Side chain swaps in a minibinder against a bacterial DksA/TraR C4-type zinc finger protein

Target, a DksA/TraR C4-type zinc finger domain-containing protein: MQYPKNLLQPIWEYLKKLETDLLTRKKQIAKEDPFADTARLNDNADDGTEAAEQFGHDQAEAMKGETEGVLSRVRGAMKRIDEGVYGKCMACGSMIDTDRLGIDPTAELCLSCAKKNNK

Starting minibinder, 86 residues: GGPGMTKREFAALFPDTEELERAVERLPPEYRYAYKLILSRFYKAYVRAGRLGDYEEAEFVFEAYRKFREAIREAIEEAREEAAAQ

Predicted structure:
């Protein structure tokens, strides 16, 4: 069983909006990275300033990684809508519960298979 | 705003909900599943937006769900036309 493709358009549009928001967030993270300001990197900064810049850069890298992860899942869900397989568990083929997809529209596994993968 | 809204209360913001759901029940199962999915997704988004005071997002969600209702009514009409042609 597959969802009628044209009825998934509202989910696709929601995912597209989320993709756009995530791309904006990624750009903002890059702008706020202390290492983005080359004038600051050329300063003779004291040890406290250098430590703060390294901490801020490490935070920016972690947030970038989290954003990239969500972006990948969003794009995967949009692709599954386009391919006509959205809502099927990728492990067992059963339909993913609609409440689970309501909470996480990028879900790839039903609850049962998701628990098996987490062991 | 009022107290926590239920999924049935969200659906009831549209006065034709009972008629729509009866018509959807007569369609193949994938239409019922699409209806349930879209209702669930947008209900949760609407309630979250209201809880956060993000009324622009709540309005976006409400209008997106309204467009979905128009799309599923078109699918119901197409199914009725196909049945009548046979």
């Amino acid at each position: 069983m597959q969802y009628p493709k044209n009825l998934l358009q509202p989910i696709w549009e929601y995912l597209k909006k989320l993709e756009t928001d995530l791309l904006t967030r990624k750009k903002q993270i890059a702008k706020e990275d202390p290492f983005a300001d080359t004038a600051r990197l050329n300063d003779n900064a004291d040890d406290g300033t250098e430590a703060a810049e390294q901490f801020g850069h490490d935070q920016a890298e972690a947030m970038k990684g989290e954003t990239e992860g969500v972006l990948s899942r969003v794009r995967g869900a949009m692709k599954r809508i386009d391919e006509g397989v959205y809502g099927k568990c990728m492990a067992c083929g059963s339909m993913i519960d609609t409440d689970r997809l309501g909470i996480d529209p990028t879900a790839e596994l039903c609850l049962s298979c998701a628990k098996k993968n987490n062991k | 705003g009022g107290p926590g809204m239920t999924k049935r209360e969200f659906a009831a913001l549209f006065p034709d909900t009972e008629e729509l759901e009866r018509a959807v029940e007569r369609l193949p199962p994938e239409y019922r599943y699409a209806y349930k999915l879209i209702l669930s997704r947008f209900y949760k988004a609407y309630v979250r937006a209201g809880r956060l005071g993000d009324y622009e997002e709540a309005e976006f969600v409400f209008e997106a769900y309204r467009k979905f209702r128009e799309a599923i009514r078109e699918a119901i009409e197409e199914a009725r036309e196909e049945a009548a042609a046979q």

The site joins two stretches of the target: the N-terminal tail and helix, carrying Tyr3, Leu7, Pro10, Ile11 and Tyr14, and the segment from Thr98 to Pro105. The binder's third helix lies across both, its fourth follows the target's N-terminal helix, and Lys7 of its first forms a salt bridge with target Asp99. Every structure and outcome here comes from calculation, not experiment. Each variant makes one swap in the best design so far and is compared with it.

We begin with Phe68Leu in the binder's fourth helix, where the ring rests against target Leu7 and Pro10. The variant ranks far lower, and no reliable bound arrangement is predicted. The starting interface may depend on this ring, though there are no new contacts to interpret.

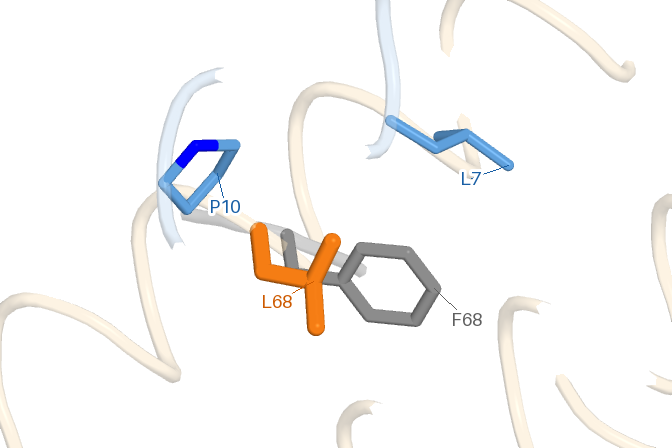
Phe68Leu beside target Leu7 and Pro10, with the old side chain gray, the new one orange and target residues blue. These views use one predicted model apiece and draw its polar contacts as dashes; the text counts only contacts that most of the models share.

Glu30Val changes a third-helix residue lying against target Met1 and Pro4. The ranking is essentially unchanged, and Glu30 stays. Valine keeps both contacts and adds target Tyr3, suggesting that the charge matters little here.

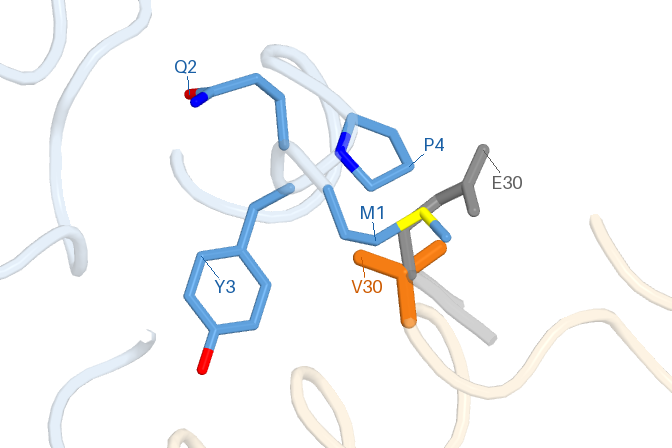
Glu30Val with target Met1, Gln2, Tyr3 and Pro4.

Further along that helix, Lys36His replaces a lysine that leans on target Thr98. The calculation disfavors it. Histidine only grazes Thr98, target Tyr14 trades packing with binder Arg41 for binder Val61, and binder Glu57 sits near the like charge of target Asp21. The flexible lysine may reach Thr98 more easily than a ring does.

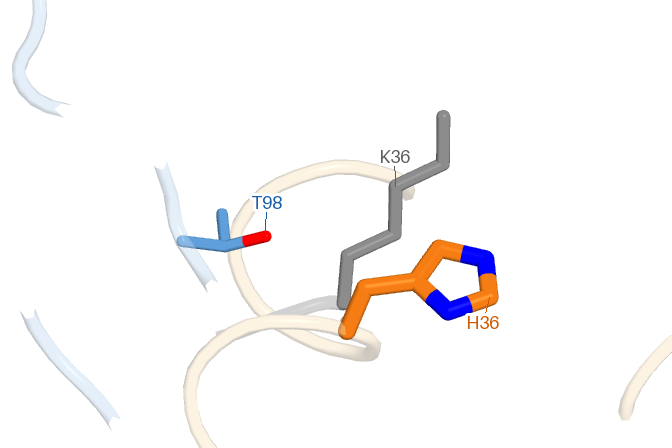
Lys36His beside target Thr98.

Phe42Met exchanges a third-helix ring that contacts target Pro10 for a flexible chain. This variant comes out far behind in the prediction, with no dependable placement on the target. A rigid, wholly nonpolar ring may be what seats this part of the helix.

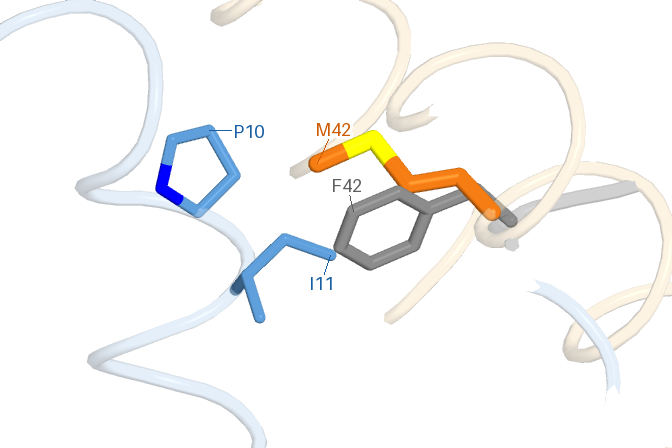
Phe42Met, superimposed on the earlier design's pose, with target Pro10 and Ile11.

Lys36Tyr puts a larger ring in place of the lysine touching target Thr98. The modelled interaction gets weaker. Like histidine, tyrosine scarcely reaches the threonine, a loss that may matter in this version of the interface.

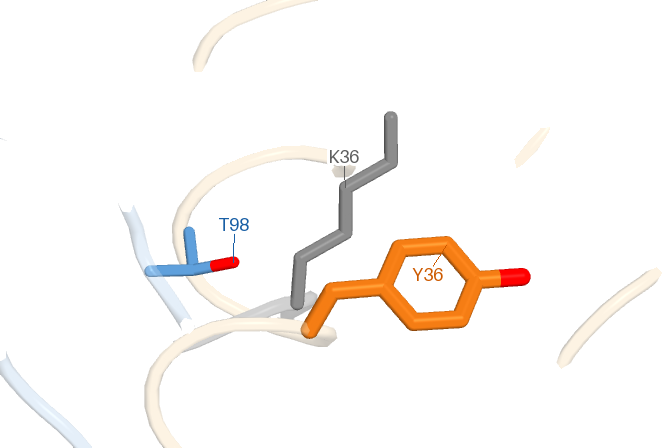
Lys36Tyr beside target Thr98.

In the fourth helix, Phe60Ala removes a ring lying along target Lys17. The prediction holds about level, and Phe60 is retained. Alanine makes no lasting contact and binder Glu57 loses its salt bridge to Lys17, but binder Pro29 and Ile38 pick up target Met1 and Pro10, respectively, which may compensate.

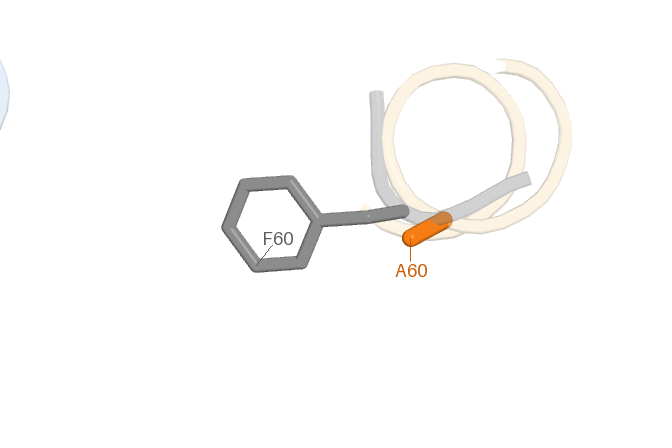
Phe60Ala, with the earlier binder superimposed on the new pose.

Leu37Tyr enlarges a third-helix residue nestled among target Tyr3, Thr98 and Leu101. It ranks lower, and the complex cannot be modelled with confidence. Perhaps the long, polar-tipped ring does not fit a space that accommodates leucine.

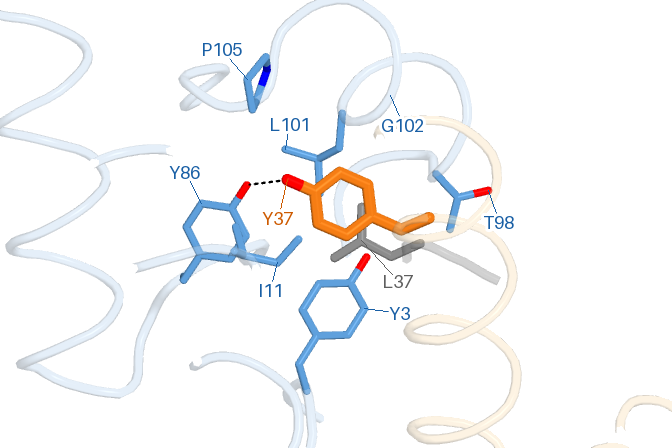
Leu37Tyr among target residues including Tyr3, Ile11, Tyr86, Thr98 and Leu101.

Lys44His alters the third helix where it meets target Gly102 and Ile103. The calculation favors this swap, and it is carried forward. Histidine touches the same two residues, so the contacts alone do not explain the gain, though a flat ring may suit the surface that glycine leaves open.

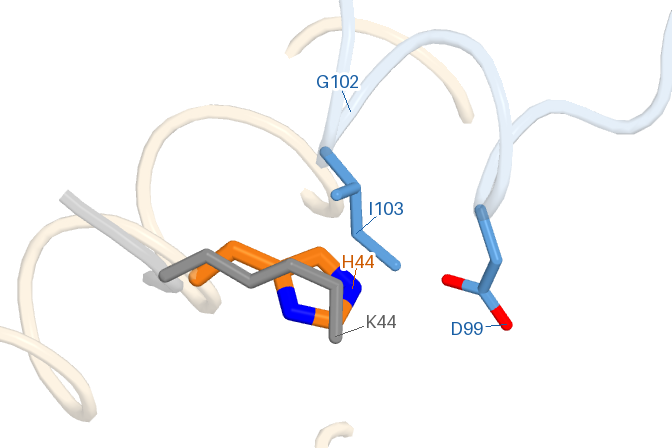
Lys44His with target Asp99, Gly102 and Ile103.

One turn away, Arg41Ile replaces an arginine that now contacts target Tyr14 and Pro105 and hydrogen bonds to the Gly102 backbone. The modelled interaction gets much stronger, making this the best design so far. Isoleucine fits against target Ile11, Tyr14, Gly102 and Pro105, while binder Arg48 gains a hydrogen bond to Tyr14. This largely nonpolar patch probably prefers a branched hydrocarbon to a charge that must shed water to enter.

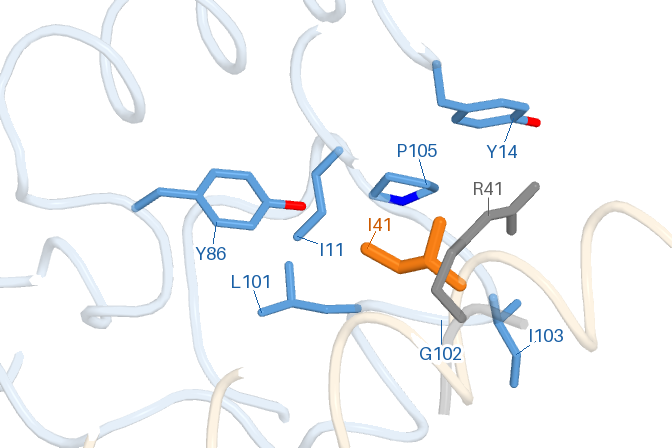
Arg41Ile among target residues including Ile11, Tyr14, Gly102 and Pro105.

Lys36Tyr returns on the Arg41Ile + Lys44His design, whose Lys36 still touches target Thr98. This time the ranking hardly moves, and lysine stays. Tyrosine again only brushes Thr98, so the revised interface may depend less on that contact.

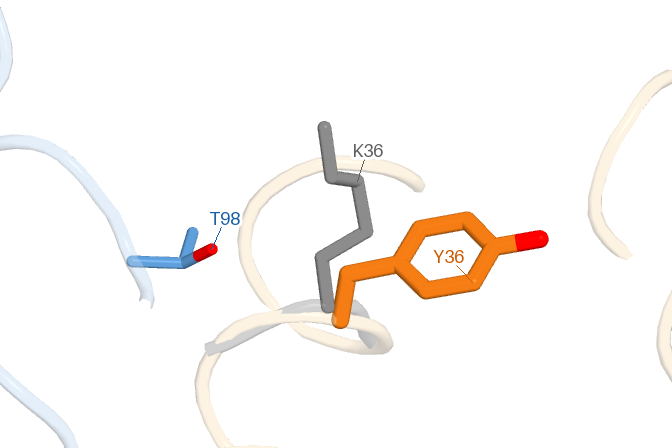
Lys36Tyr next to target Thr98.

Ala71Leu lengthens a fourth-helix residue that has no consistent contact with the target. The calculation shows no real preference, so alanine remains. Leucine does reach target Pro10, a reminder that an added contact need not improve a design.

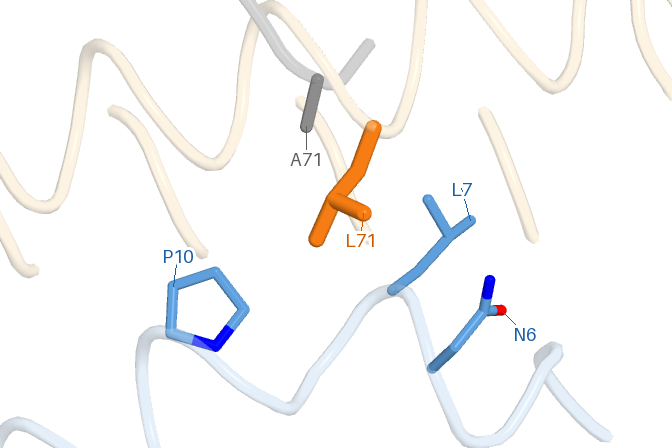
Ala71Leu near target Asn6, Leu7 and Pro10.

Leu37Gln brings an amide to a position where leucine now contacts target Ile11, Tyr86, Thr98 and Leu101. It comes out behind in the prediction. Glutamine keeps Thr98 and Leu101 and hydrogen bonds to target Tyr3 and the Ile96 backbone, but leaves Ile11 and Tyr86 as neighboring contacts shift. The new bonds probably fail to repay the burial of a polar group. As with tyrosine, the result points to a compact hydrocarbon here.

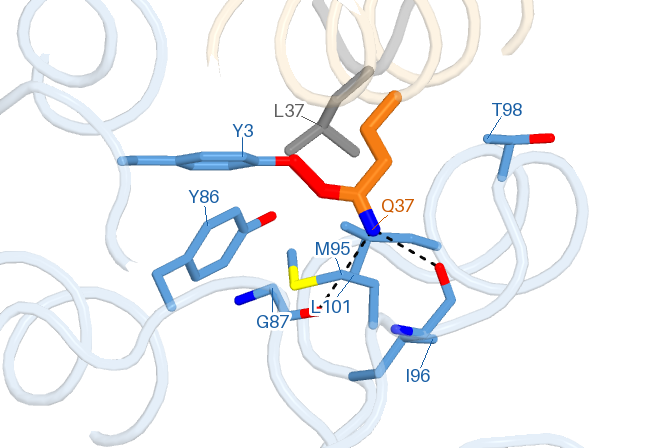
Leu37Gln among target residues including Tyr3, Tyr86, Ile96, Thr98 and Leu101.

Next door, Ile38Ala trims a side chain that presses on target Pro10 and Ile11. The variant ranks higher and becomes the best design so far. Alanine only skims Ile11, but binder Glu30, Tyr33 and Ala34 gain contacts with target Gln2, Gly87 and Tyr3, respectively. Binder Leu37 lets go of target Thr98, and binder Arg48 loses its bond to target Tyr14. Less bulk may let the beginning of the third helix settle closer.

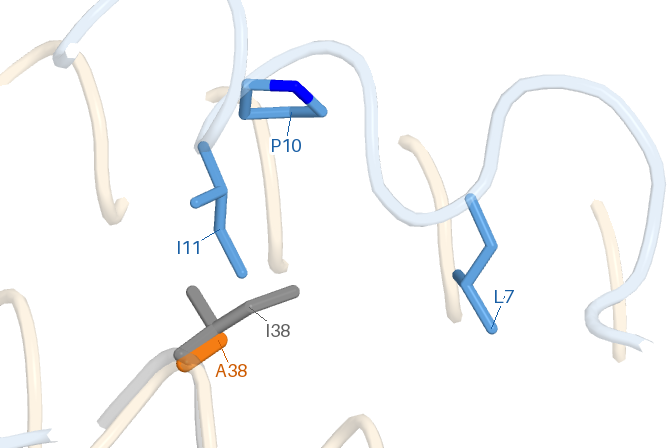
Ile38Ala with target Leu7, Pro10 and Ile11.

Phe42Tyr adds a hydroxyl to a ring that now sits against target Pro10, Ile11 and Tyr14. The swap is disfavored by the calculation. Tyrosine keeps Ile11 and Tyr14 and hydrogen bonds to the Pro10 backbone, yet binder Phe60 and Val61 lose Tyr14, and binder Lys67 loses Pro10. The hydroxyl may displace the fourth helix, and together with the methionine result this suggests a close fit for phenylalanine.

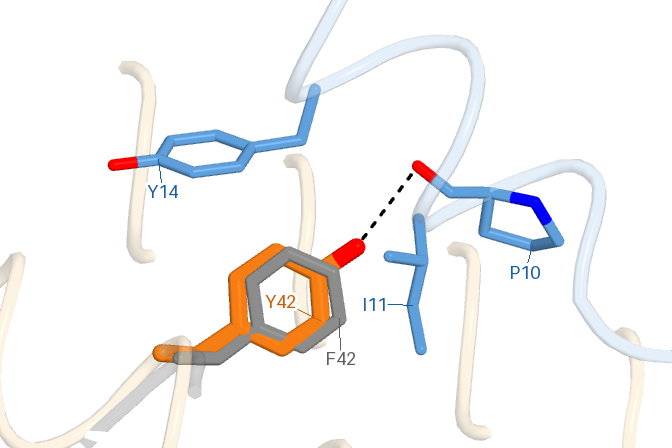
Phe42Tyr with target Pro10, Ile11 and Tyr14.

Phe68Leu is now made in the Ile38Ala + Arg41Ile + Lys44His design, where the ring still meets target Leu7 and Pro10. The two designs rank about equally, and Phe68 is kept. Leucine contacts target Pro10 and Ile11, while binder Ala34, Ser40 and Ile72 lose their links to target Tyr3, Asp99 and Leu7, respectively. Better packing elsewhere plausibly cushions a swap that the starting design could not absorb.

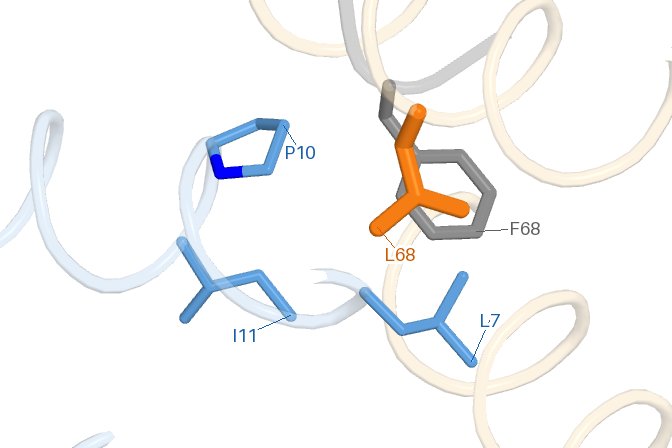
Phe68Leu with target Leu7, Pro10 and Ile11.

Ala45Trp places the largest side chain at a third-helix position touching target Tyr14. The modelled interaction weakens. Tryptophan spreads over target Tyr14, Leu18 and Pro105, but the salt bridge from binder Lys67 to target Glu13 disappears. Its bulk may disturb how the neighboring helix sits.

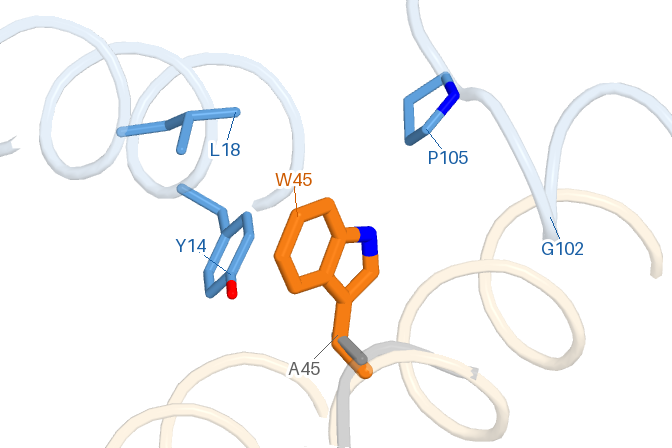
Ala45Trp with target Tyr14, Leu18, Gly102 and Pro105.

Ile72Asn introduces a polar residue where the fourth helix covers target Leu7. This variant ranks lower. Asparagine makes only glancing contact with Leu7, probably leaving that nonpolar side chain less well shielded from water.

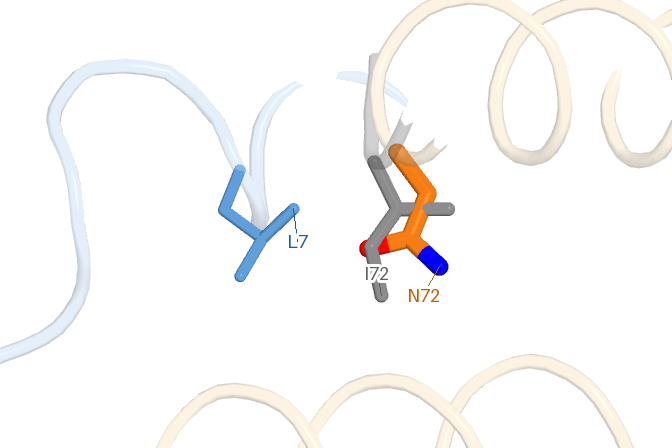
Ile72Asn beside target Leu7.

The best design overall is Ile38Ala + Arg41Ile + Lys44His, which ranks far higher than the start and has a confidently predicted interface.

Final sequence: GGPGMTKREFAALFPDTEELERAVERLPPEYRYAYKLALSIFYHAYVRAGRLGDYEEAEFVFEAYRKFREAIREAIEEAREEAAAQ

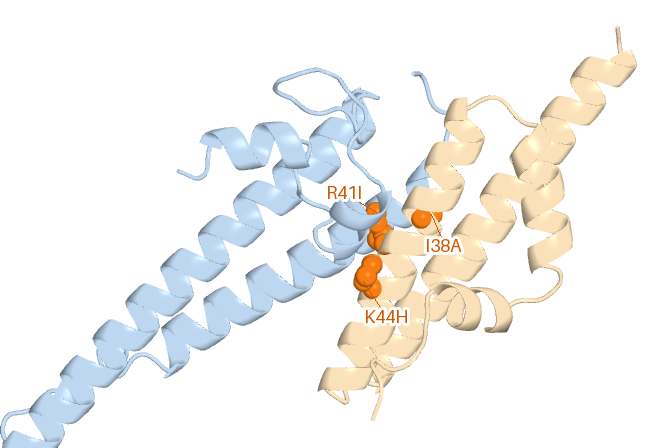
The whole final complex, with the target pale blue, the binder pale orange, and binder Ala38, Ile41 and His44 as orange spheres.

For this target, the predictions favor a closely fitted nonpolar core on the binder's third helix. Leu37 meets target Ile11, Tyr86 and Leu101, and Phe42 covers target Pro10, Ile11 and Tyr14. Ile41, the source of the largest predicted gain, bridges the two stretches of the site. Around this core, alanine is preferred to the bulkier residues tried at binder positions 38 and 45, and histidine to lysine at 44. On the fourth helix, hydrophobic Phe68 and Ile72 cover target Leu7, with leucine tolerated at 68 only in the improved design.

At the rim, binder Lys7, Glu57 and Lys67 form modelled salt bridges with target Asp99, Lys17 and Glu13, respectively, and binder Tyr33 and Ser40 add hydrogen bonds, though none of these positions is tested directly. The swaps at binder positions 30, 60 and 71 make little difference, and neither ring improves on Lys36. The predictions argue against arginine at 41, polar groups at 37, 42 or 72, and methionine in place of the ring at 42. They favor side chains sized to this nonpolar surface over those that merely add bulk or a hydrogen bond.